# Designing a nanobody against a DUF3786 protein

The target is a DUF3786 domain-containing protein from Dehalococcoides.

Target sequence: MINSGEGFRLPDQRNFELATQRTLELNRSRFLATQDFNKICQNSGAVFQPPFIQLEYFGFKVKVDTRNAAVTSPDTDLSLREEALILHYLLKADRTPVLHEQISFKELPEGANYQPVFYNRVLKGLIALYTADKAKLSLSALSLGGKKTDQADMSFLFQALPRLPLWLVFWQGDDEFPPEGNIIFDRSISHYLDTEAITEICQNLGHRLSQKTP

Starting nanobody sequence: EVQLLESGGGEVQPGGSLRLSCAASGFTFILYHMSWYRQAPGKQREWVSYIRPGGRTKYAESVKGRFTISRDNAKNTLYLQMSSLRAEDTAVYYCAKHKKFTPPGPNNDKLDVWGQGTLVTVKP

Folding the sequences together gives this model.
């Protein structure tokens, strides 16, 4: 995350940028050390067309060059965090099928401990979008490749990565309580992303939805 | 097939406590509002409490401060912790699944599925 205030960066923001760069460099090194890209693709649901691994990320086409670990898309600019996350997914994937059991963040490994962070970084902003204009949020979700589903008061399925469905769900408020929102996962998700990376991909969804809302 | 199976009912002395459980299956539990209702002999079914997917709760005035509704999403189970029980709490207690967000009320046609109930008897 880069501070838009030119000329001076806060120490925490600079450290965050450096940590992101280090994570991306580590993921690239691990990816380049891989000897079996066919197995990576079988495990992740990506397609190997040498020298590229091809996959979709929220419906955007993504190519990963196996010669230098470059992660690019003709459809969108990917942030460094998104590049690192995509490489992490490819490296972690283990071919576990969708288990057809929906869970929330609290049911993830250490998810209960990290729930407040997940709320503040992900859910609060999504609920604000829903509260401000449900129709605009719905259009943004559809334009980002979301498919409306018949769950909760409003819900969308996003195929975030080939083996990684996410459900964005909302419930209306009433005269006592504000609206609620959540992101729901398949139980298999921990086979593809660790809990920190799950928070990051959900943040990326929220960010992209806010950019698509006119 | 949606199923709701209540348990934990029984006989208790006034001032006692019971914990009711409702095992849910056949739907994605974490997505739905859940409620407890009760029906005393010869009376209409009345709302006791509900809990939203996010965990926010609401109680009927007759039970506020004495009953606590909770949910364990990992176990697909709804609970009602009852304390300071009184004779007027004697009833069959029902677990209920909502279709969507539904305002509390005795005649809410937006409720989807009901359990078979579990009997709570508070001795005089």
């Amino acid at each position: 995350m880069i501070n838009s205030g030119e000329g001076f960066r806060l120490p925490d923001q600079r450290n965050f940028e450096l940590a992101t760069q280090r994570t991306l460099e580590l993921n690239r090194s691990r990816f380049l050390a891989t000897q079996d890209f066919n197995k990576i693709c079988q495990n992740s649901g990506a397609v190997f067309q040498p020298p590229f691994i091809q996959l979709e990320y929220f419906g955007f086409k993504v190519k990963v060059d196996t010669r230098n670990a470059a992660v690019t898309s003709p459809d969108t600019d990917l942030s460094l965090r998104e590049e690192a996350l995509i490489l992490h997914y490819l490296l972690k994937a283990d071919r576990t099928p969708v288990l057809h059991e929906q869970i929330s963040f609290k049911e993830l490994p250490e998810g209960a401990n990290y729930q407040p962070v997940f709320y503040n970084r992900v859910l609060k902003g999504l609920i604000a979008l829903y509260t401000a204009d449900k129709a605009k949020l719905s259009l943004s979700a559809l334009s980002l490749g979301g498919k409306k589903t018949d769950q909760a008061d409003m819900s969308f399925l996003f195929q975030a990565l080939p083996r990684l469905p996410l459900w964005l769900v909302f419930w209306q408020g009433d005269d006592e309580f504000p609206p609620e929102g959540n992101i729901i996962f398949d139980r298999s998700i921990s086979h593809y992303l660790d809990t920190e990376a799950i928070t990051e991909i959900c943040q990326n969804l929220g960010h992209r939805l806010s950019q698509k809302t006119p | 097939e949606v199923q709701l199976l209540e348990s934990g009912g029984g006989e208790v002395q006034p001032g006692g406590s019971l914990r009711l459980s409702c095992a849910a299956s056949g739907f994605t539990f974490i997505l739905y509002h859940m409620s407890w209702y009760r029906q005393a002999p010869g009376k209409q079914r009345e709302w006791v409490s509900y809990i939203r997917p996010g965990g926010r709760t609401k109680y009927a005035e007759s039970v506020k401060g004495r009953f606590t509704i909770s949910r364990d999403n990992a176990k697909n189970t709804l609970y009602l912790q009852m304390s300071s029980l009184r004779a007027e709490d004697t009833a069959v207690y029902y677990c209920a699944k909502h279709k969507k967000f539904t305002p509390p009320g005795p005649n809410n046609d937006k409720l989807d599925v009901w359990g078979q109930g579990t009997l709570v008897t508070v001795k005089p």

All structures and binding outcomes here are computed predictions, and none has been measured in the lab.

## CDR3 and the target's aspartates

The first design, T102G in the nanobody's CDR3 (numbering runs sequentially along each chain), brings a predicted gain. Threonine makes no consistent contact, whereas glycine forms a backbone hydrogen bond to target D153. Nearby, binder K100 gains a salt bridge to target D150, while binder R52 switches its own from target E180 to D174. Glycine's flexibility probably lets the loop settle against these aspartates. This design becomes the current lead.

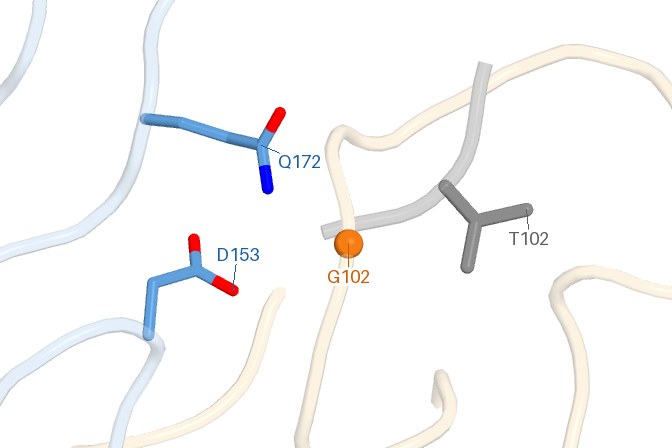
T102G near target D153 and Q172, with the old binder laid onto the new pose, the old side chain gray, the new residue orange and target residues blue. Here and below, any dashes link polar atoms that lie close in one sampled model; a bond that most other predictions lack is treated as absent in the text.

K100G, in the same loop, causes a large predicted loss. Lysine lies against target D150, pairing with its negative charge and hydrogen bonding to its backbone. Glycine only grazes target A152 and D153, so the missing charge and reach are the likely cost.

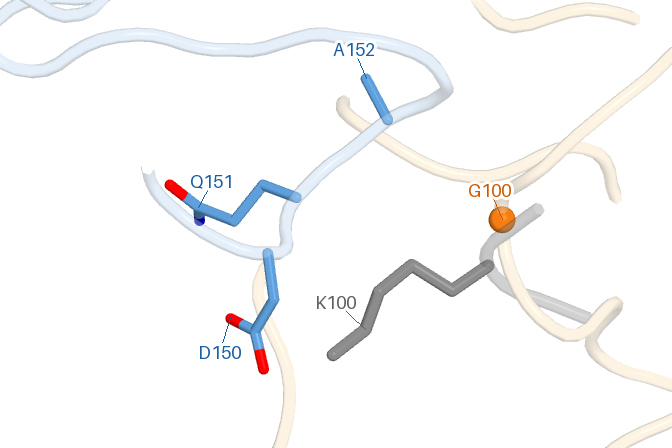
K100G beside target D150, Q151 and A152.

## Side chains across the three loops

In CDR1, I30S also produces a large predicted loss. Isoleucine rests on target I103, S104 and I184, a mostly hydrophobic patch that a small, polar serine would probably cover poorly. The variant cannot be placed reliably on the target, so its own contacts are unknown.

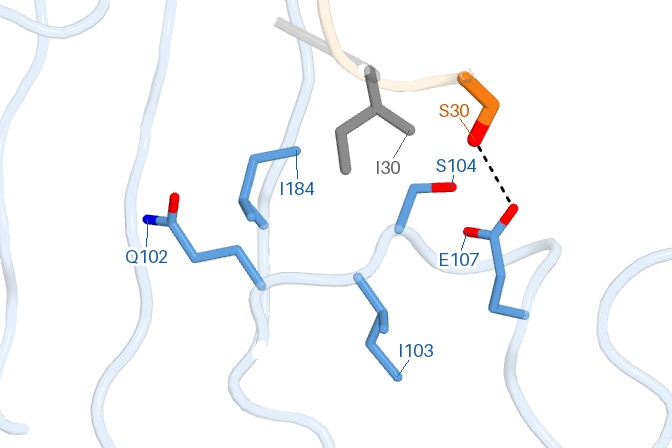
I30S among target Q102, I103, S104, E107 and I184.

Back in CDR3, the predicted loss from F101P is large. Phenylalanine leans on target D150 and A152, while the proline design has no dependable binding pose. Proline restricts the backbone and removes its amide hydrogen, which may disturb the loop between binder K100 and G102.

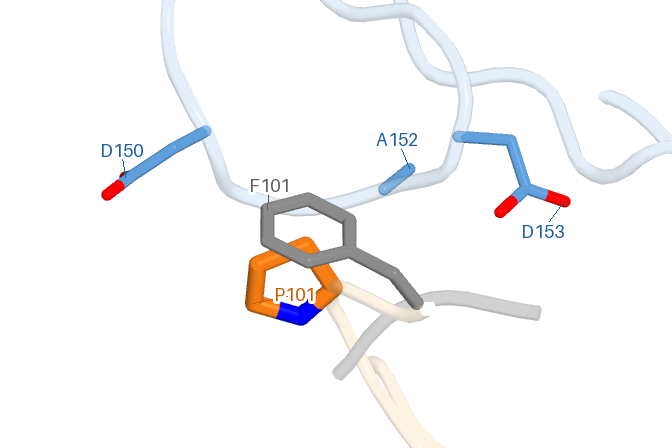
F101P with target D150, A152 and D153.

R56L, in CDR2, gives a predicted loss. Arginine stretches across target F177 and P178, but leucine reaches only F177. A hydrophobic residue might seem well suited to these two rings, yet arginine's length, or its charge in this acidic neighborhood, appears more useful.

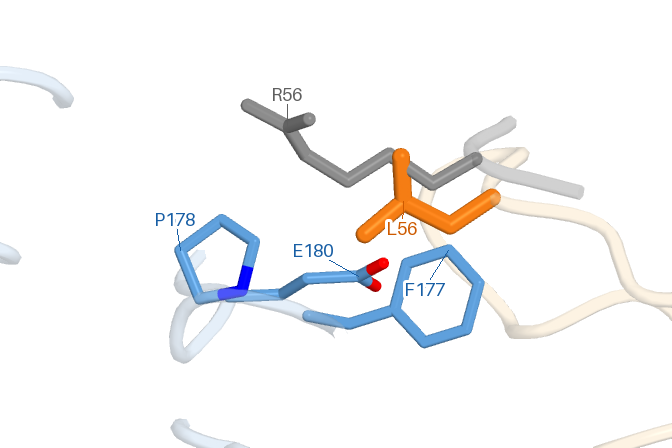
R56L alongside target F177, P178 and E180.

The conservative CDR1 substitution L31M leads to a large predicted loss. Leucine nestles against target V169, W171 and I184. Methionine keeps the backbone hydrogen bond to W171 but trades packing on that ring for contact with target Q151. Leucine's compact, branched shape may fit this hydrophobic surface better than a long, flexible chain.

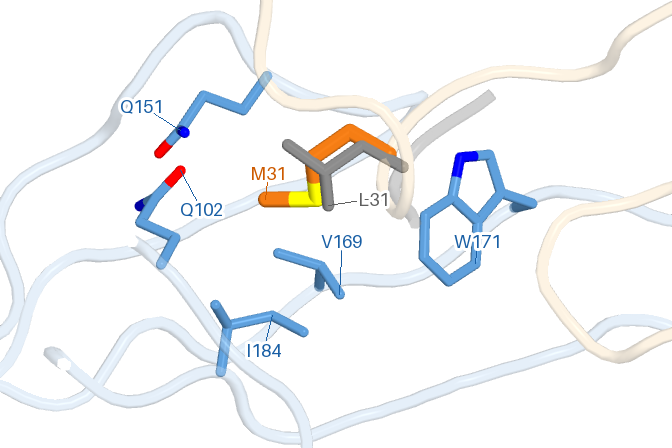
L31M amid target Q151, V169, W171 and I184.

At the same position, L31K is another large predicted loss. No trustworthy pose emerges to compare with leucine's. Lysine is unbranched like methionine, and it would also bring a charge against target V169, W171 and I184, where shedding water is likely to be costly.

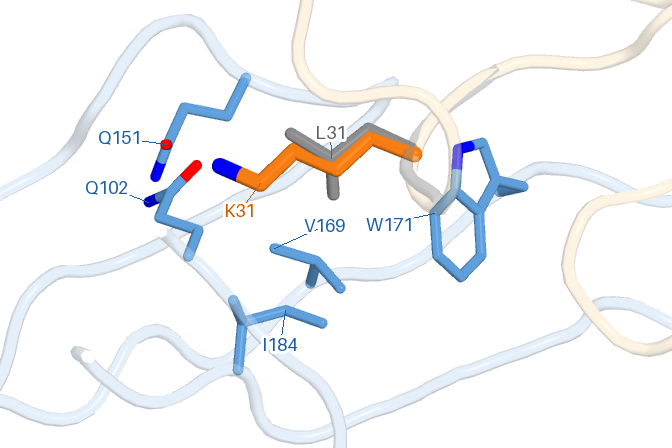
L31K laid onto the earlier design's pose, near target V169, W171 and I184.

G102N puts a side chain back at this CDR3 position and yields a predicted loss. The backbone hydrogen bond to target D153 disappears, and binder F101 and P103 lose contact with target A152 and Q172, respectively. Neither asparagine nor threonine engages the target consistently here, suggesting that the loop needs a shape that glycine adopts more easily.

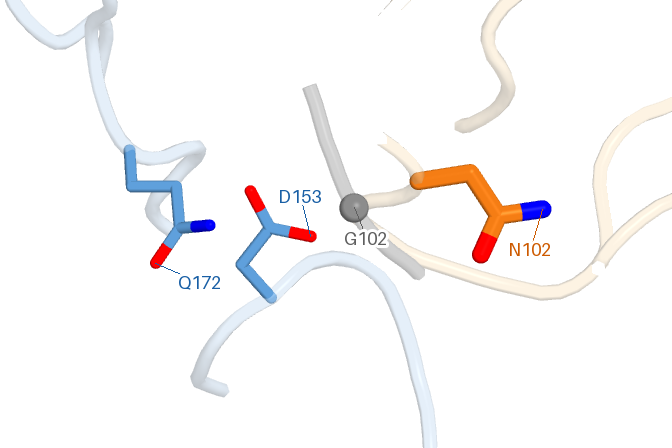
G102N next to target D153 and Q172.

A predicted loss also follows Y50N in CDR2. Tyrosine hydrogen bonds to target D174, while asparagine, presumably too short, finds no lasting partner. Binder K58 takes over the salt bridge to D174 from R52, which turns to target E180, but this reshuffling apparently does not compensate.

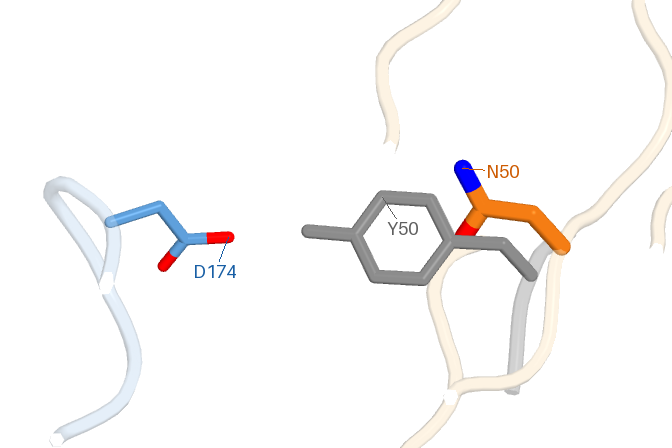
Y50N with target D174.

F101G, in CDR3, delivers a predicted gain. Phenylalanine's packing on target D150 and A152 gives way to faint contact with A152, D153 and W171. Elsewhere, binder P103 meets target D174, binder K58 meets target E176, and binder R52 moves its salt bridge from D174 to E180.

Glycine's own contacts do not explain the gain. Taken with the proline result, it suggests that backbone freedom matters more here than side-chain packing. The current lead now carries T102G and F101G.

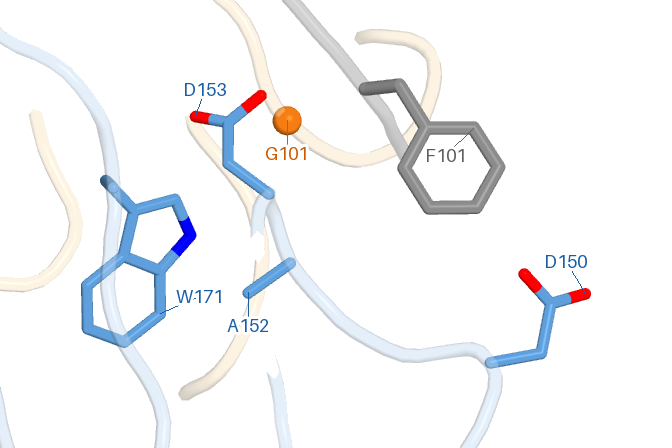
F101G near target D150, A152, D153 and W171.

## CDR1 and the target's isoleucine patch

On this background, I30F results in a predicted loss. Phenylalanine keeps isoleucine's contacts with target I103, S104 and I184 and adds Q102. However, binder T28 stops packing against target Q102, and binder L31 loses target Q151 and V169. The larger ring seems to make room for itself at its neighbors' expense.

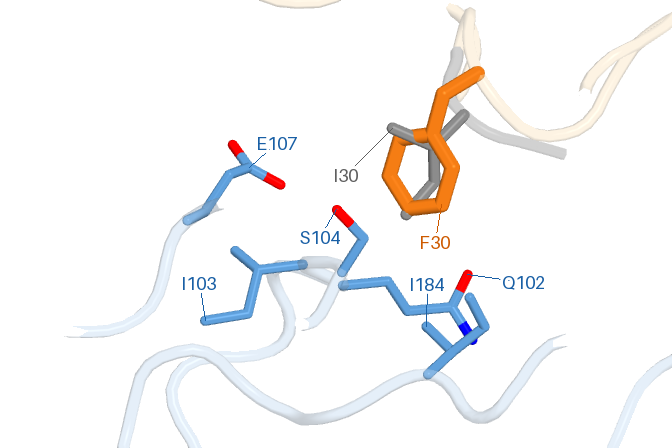
I30F among target Q102, I103, S104 and I184.

I30S, now made on the current lead, again shows a large predicted loss. This time there is a pose to inspect: serine merely brushes target W171 and I184, giving up isoleucine's packing on the patch around target I103. That supports the idea that this position needs hydrophobic bulk.

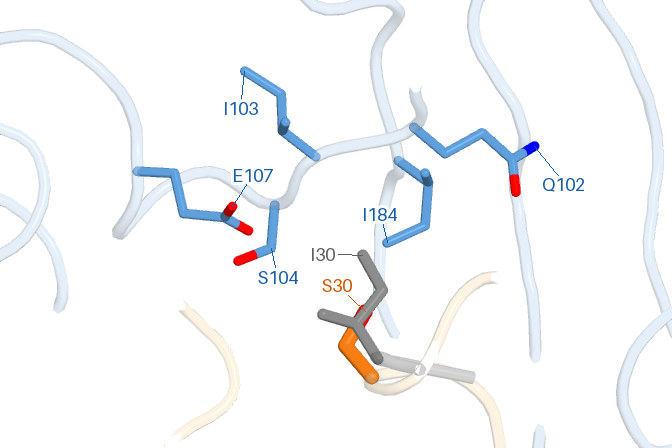
I30S beside target I103, S104 and I184.

## The loops around target W171

Repeating K100G in the more flexible CDR3 brings a large predicted loss. The salt bridge to target D150 goes, leaving only a glancing contact with D153. Binder G102 also loses its hydrogen bond to D153, and binder R52 its bond to the backbone of target Q172. Lysine may therefore help position the loop as well as supply a charge.

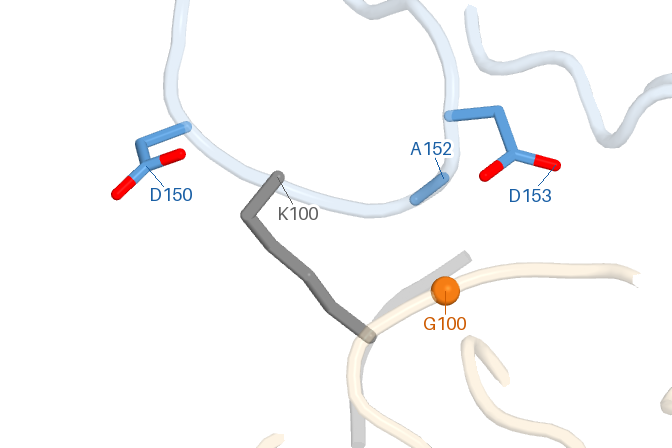
K100G with target D150, A152 and D153.

In CDR2, P53V earns a predicted gain. Proline contacts only target W171, whereas valine sits against both W171 and E180. Binder H33 also comes into contact with W171. A small branched side chain, perhaps helped by a less constrained backbone, seems to improve the fit around this tryptophan. P53V joins the two glycines in the current lead.

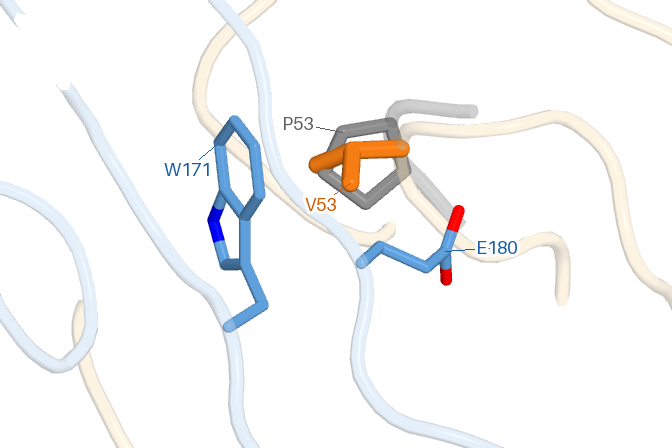
P53V next to target W171 and E180.

I30Y, in CDR1, comes out as a predicted loss. Tyrosine retains isoleucine's packing partners and adds hydrogen bonds to the backbone of target Q102 and S104. Meanwhile, binder T28 loses its hydrogen bond to target Q102, and binder L31 loses target Q151. As with phenylalanine, an aromatic ring appears to disturb its neighbors more than its new contacts repay.

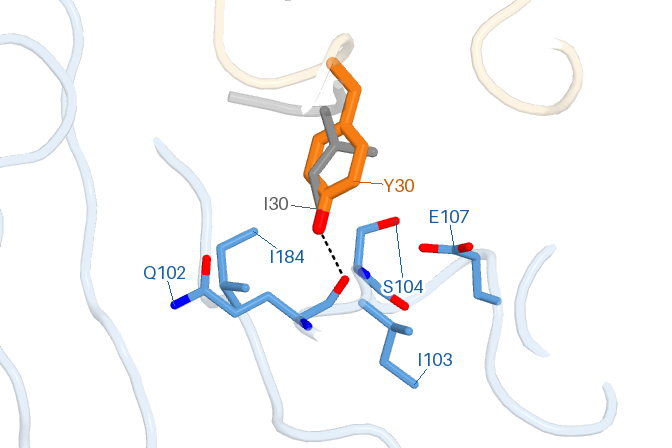
I30Y amid target Q102, I103, S104 and I184.

With valine in place at position 53, K100G still means a predicted loss, though a smaller one than before. Lysine's salt bridge to target D150 and its packing on D150 and Q151 vanish, and glycine hardly reaches target D153. The backbone hydrogen bond to D153 shifts from binder G102 to G101, which may soften the cost. In CDR2, V53 and R56 lose their respective packing and salt bridge with target E180.

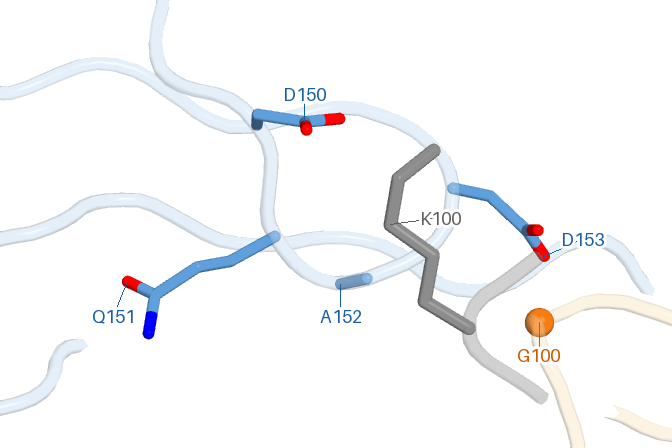
K100G alongside target D150, Q151, A152 and D153.

## The whole interface

The best design of the series combines P53V, F101G and T102G. It shows a large predicted gain over the starting nanobody, and its interface is modelled with confidence.

Final sequence: EVQLLESGGGEVQPGGSLRLSCAASGFTFILYHMSWYRQAPGKQREWVSYIRVGGRTKYAESVKGRFTISRDNAKNTLYLQMSSLRAEDTAVYYCAKHKKGGPPGPNNDKLDVWGQGTLVTVKP

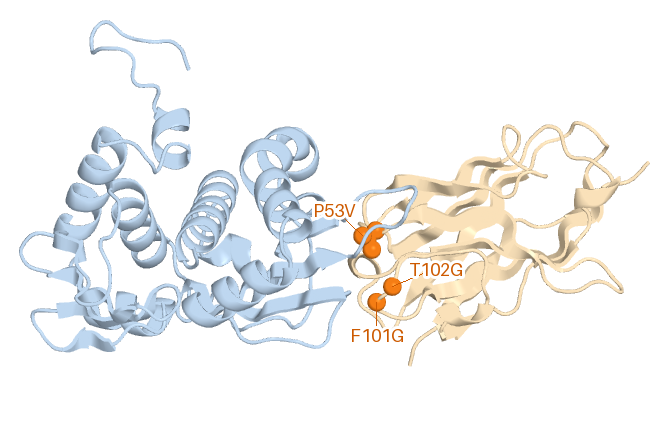
The final complex, with the target pale blue, the binder pale orange and side chains that differ from the start as orange spheres.

In CDR1, the predictions favor medium-sized, branched hydrophobic residues: I30 against target I103, S104 and I184, and L31 against target V169, W171 and I184. Beside them, binder T28 hydrogen bonds to target Q102. Serine or an aromatic ring at position 30 is disfavored, as is methionine or lysine at 31.

In CDR2, they favor valine over proline at 53, against target W171 and E180, and long side chains around it. In the final model, binder Y50, R52 and R56 all lie against target F177, both arginines pair with target E180, and binder K58 pairs with target E176. The shorter asparagine at 50 and leucine at 56 are best avoided.

In CDR3, the preferred arrangement is a lysine at 100 to pair with target D150, followed by glycines at 101 and 102, with the backbone hydrogen bonding to target D153. The predictions argue against removing that lysine, stiffening the loop with proline at 101, or placing threonine or asparagine at 102.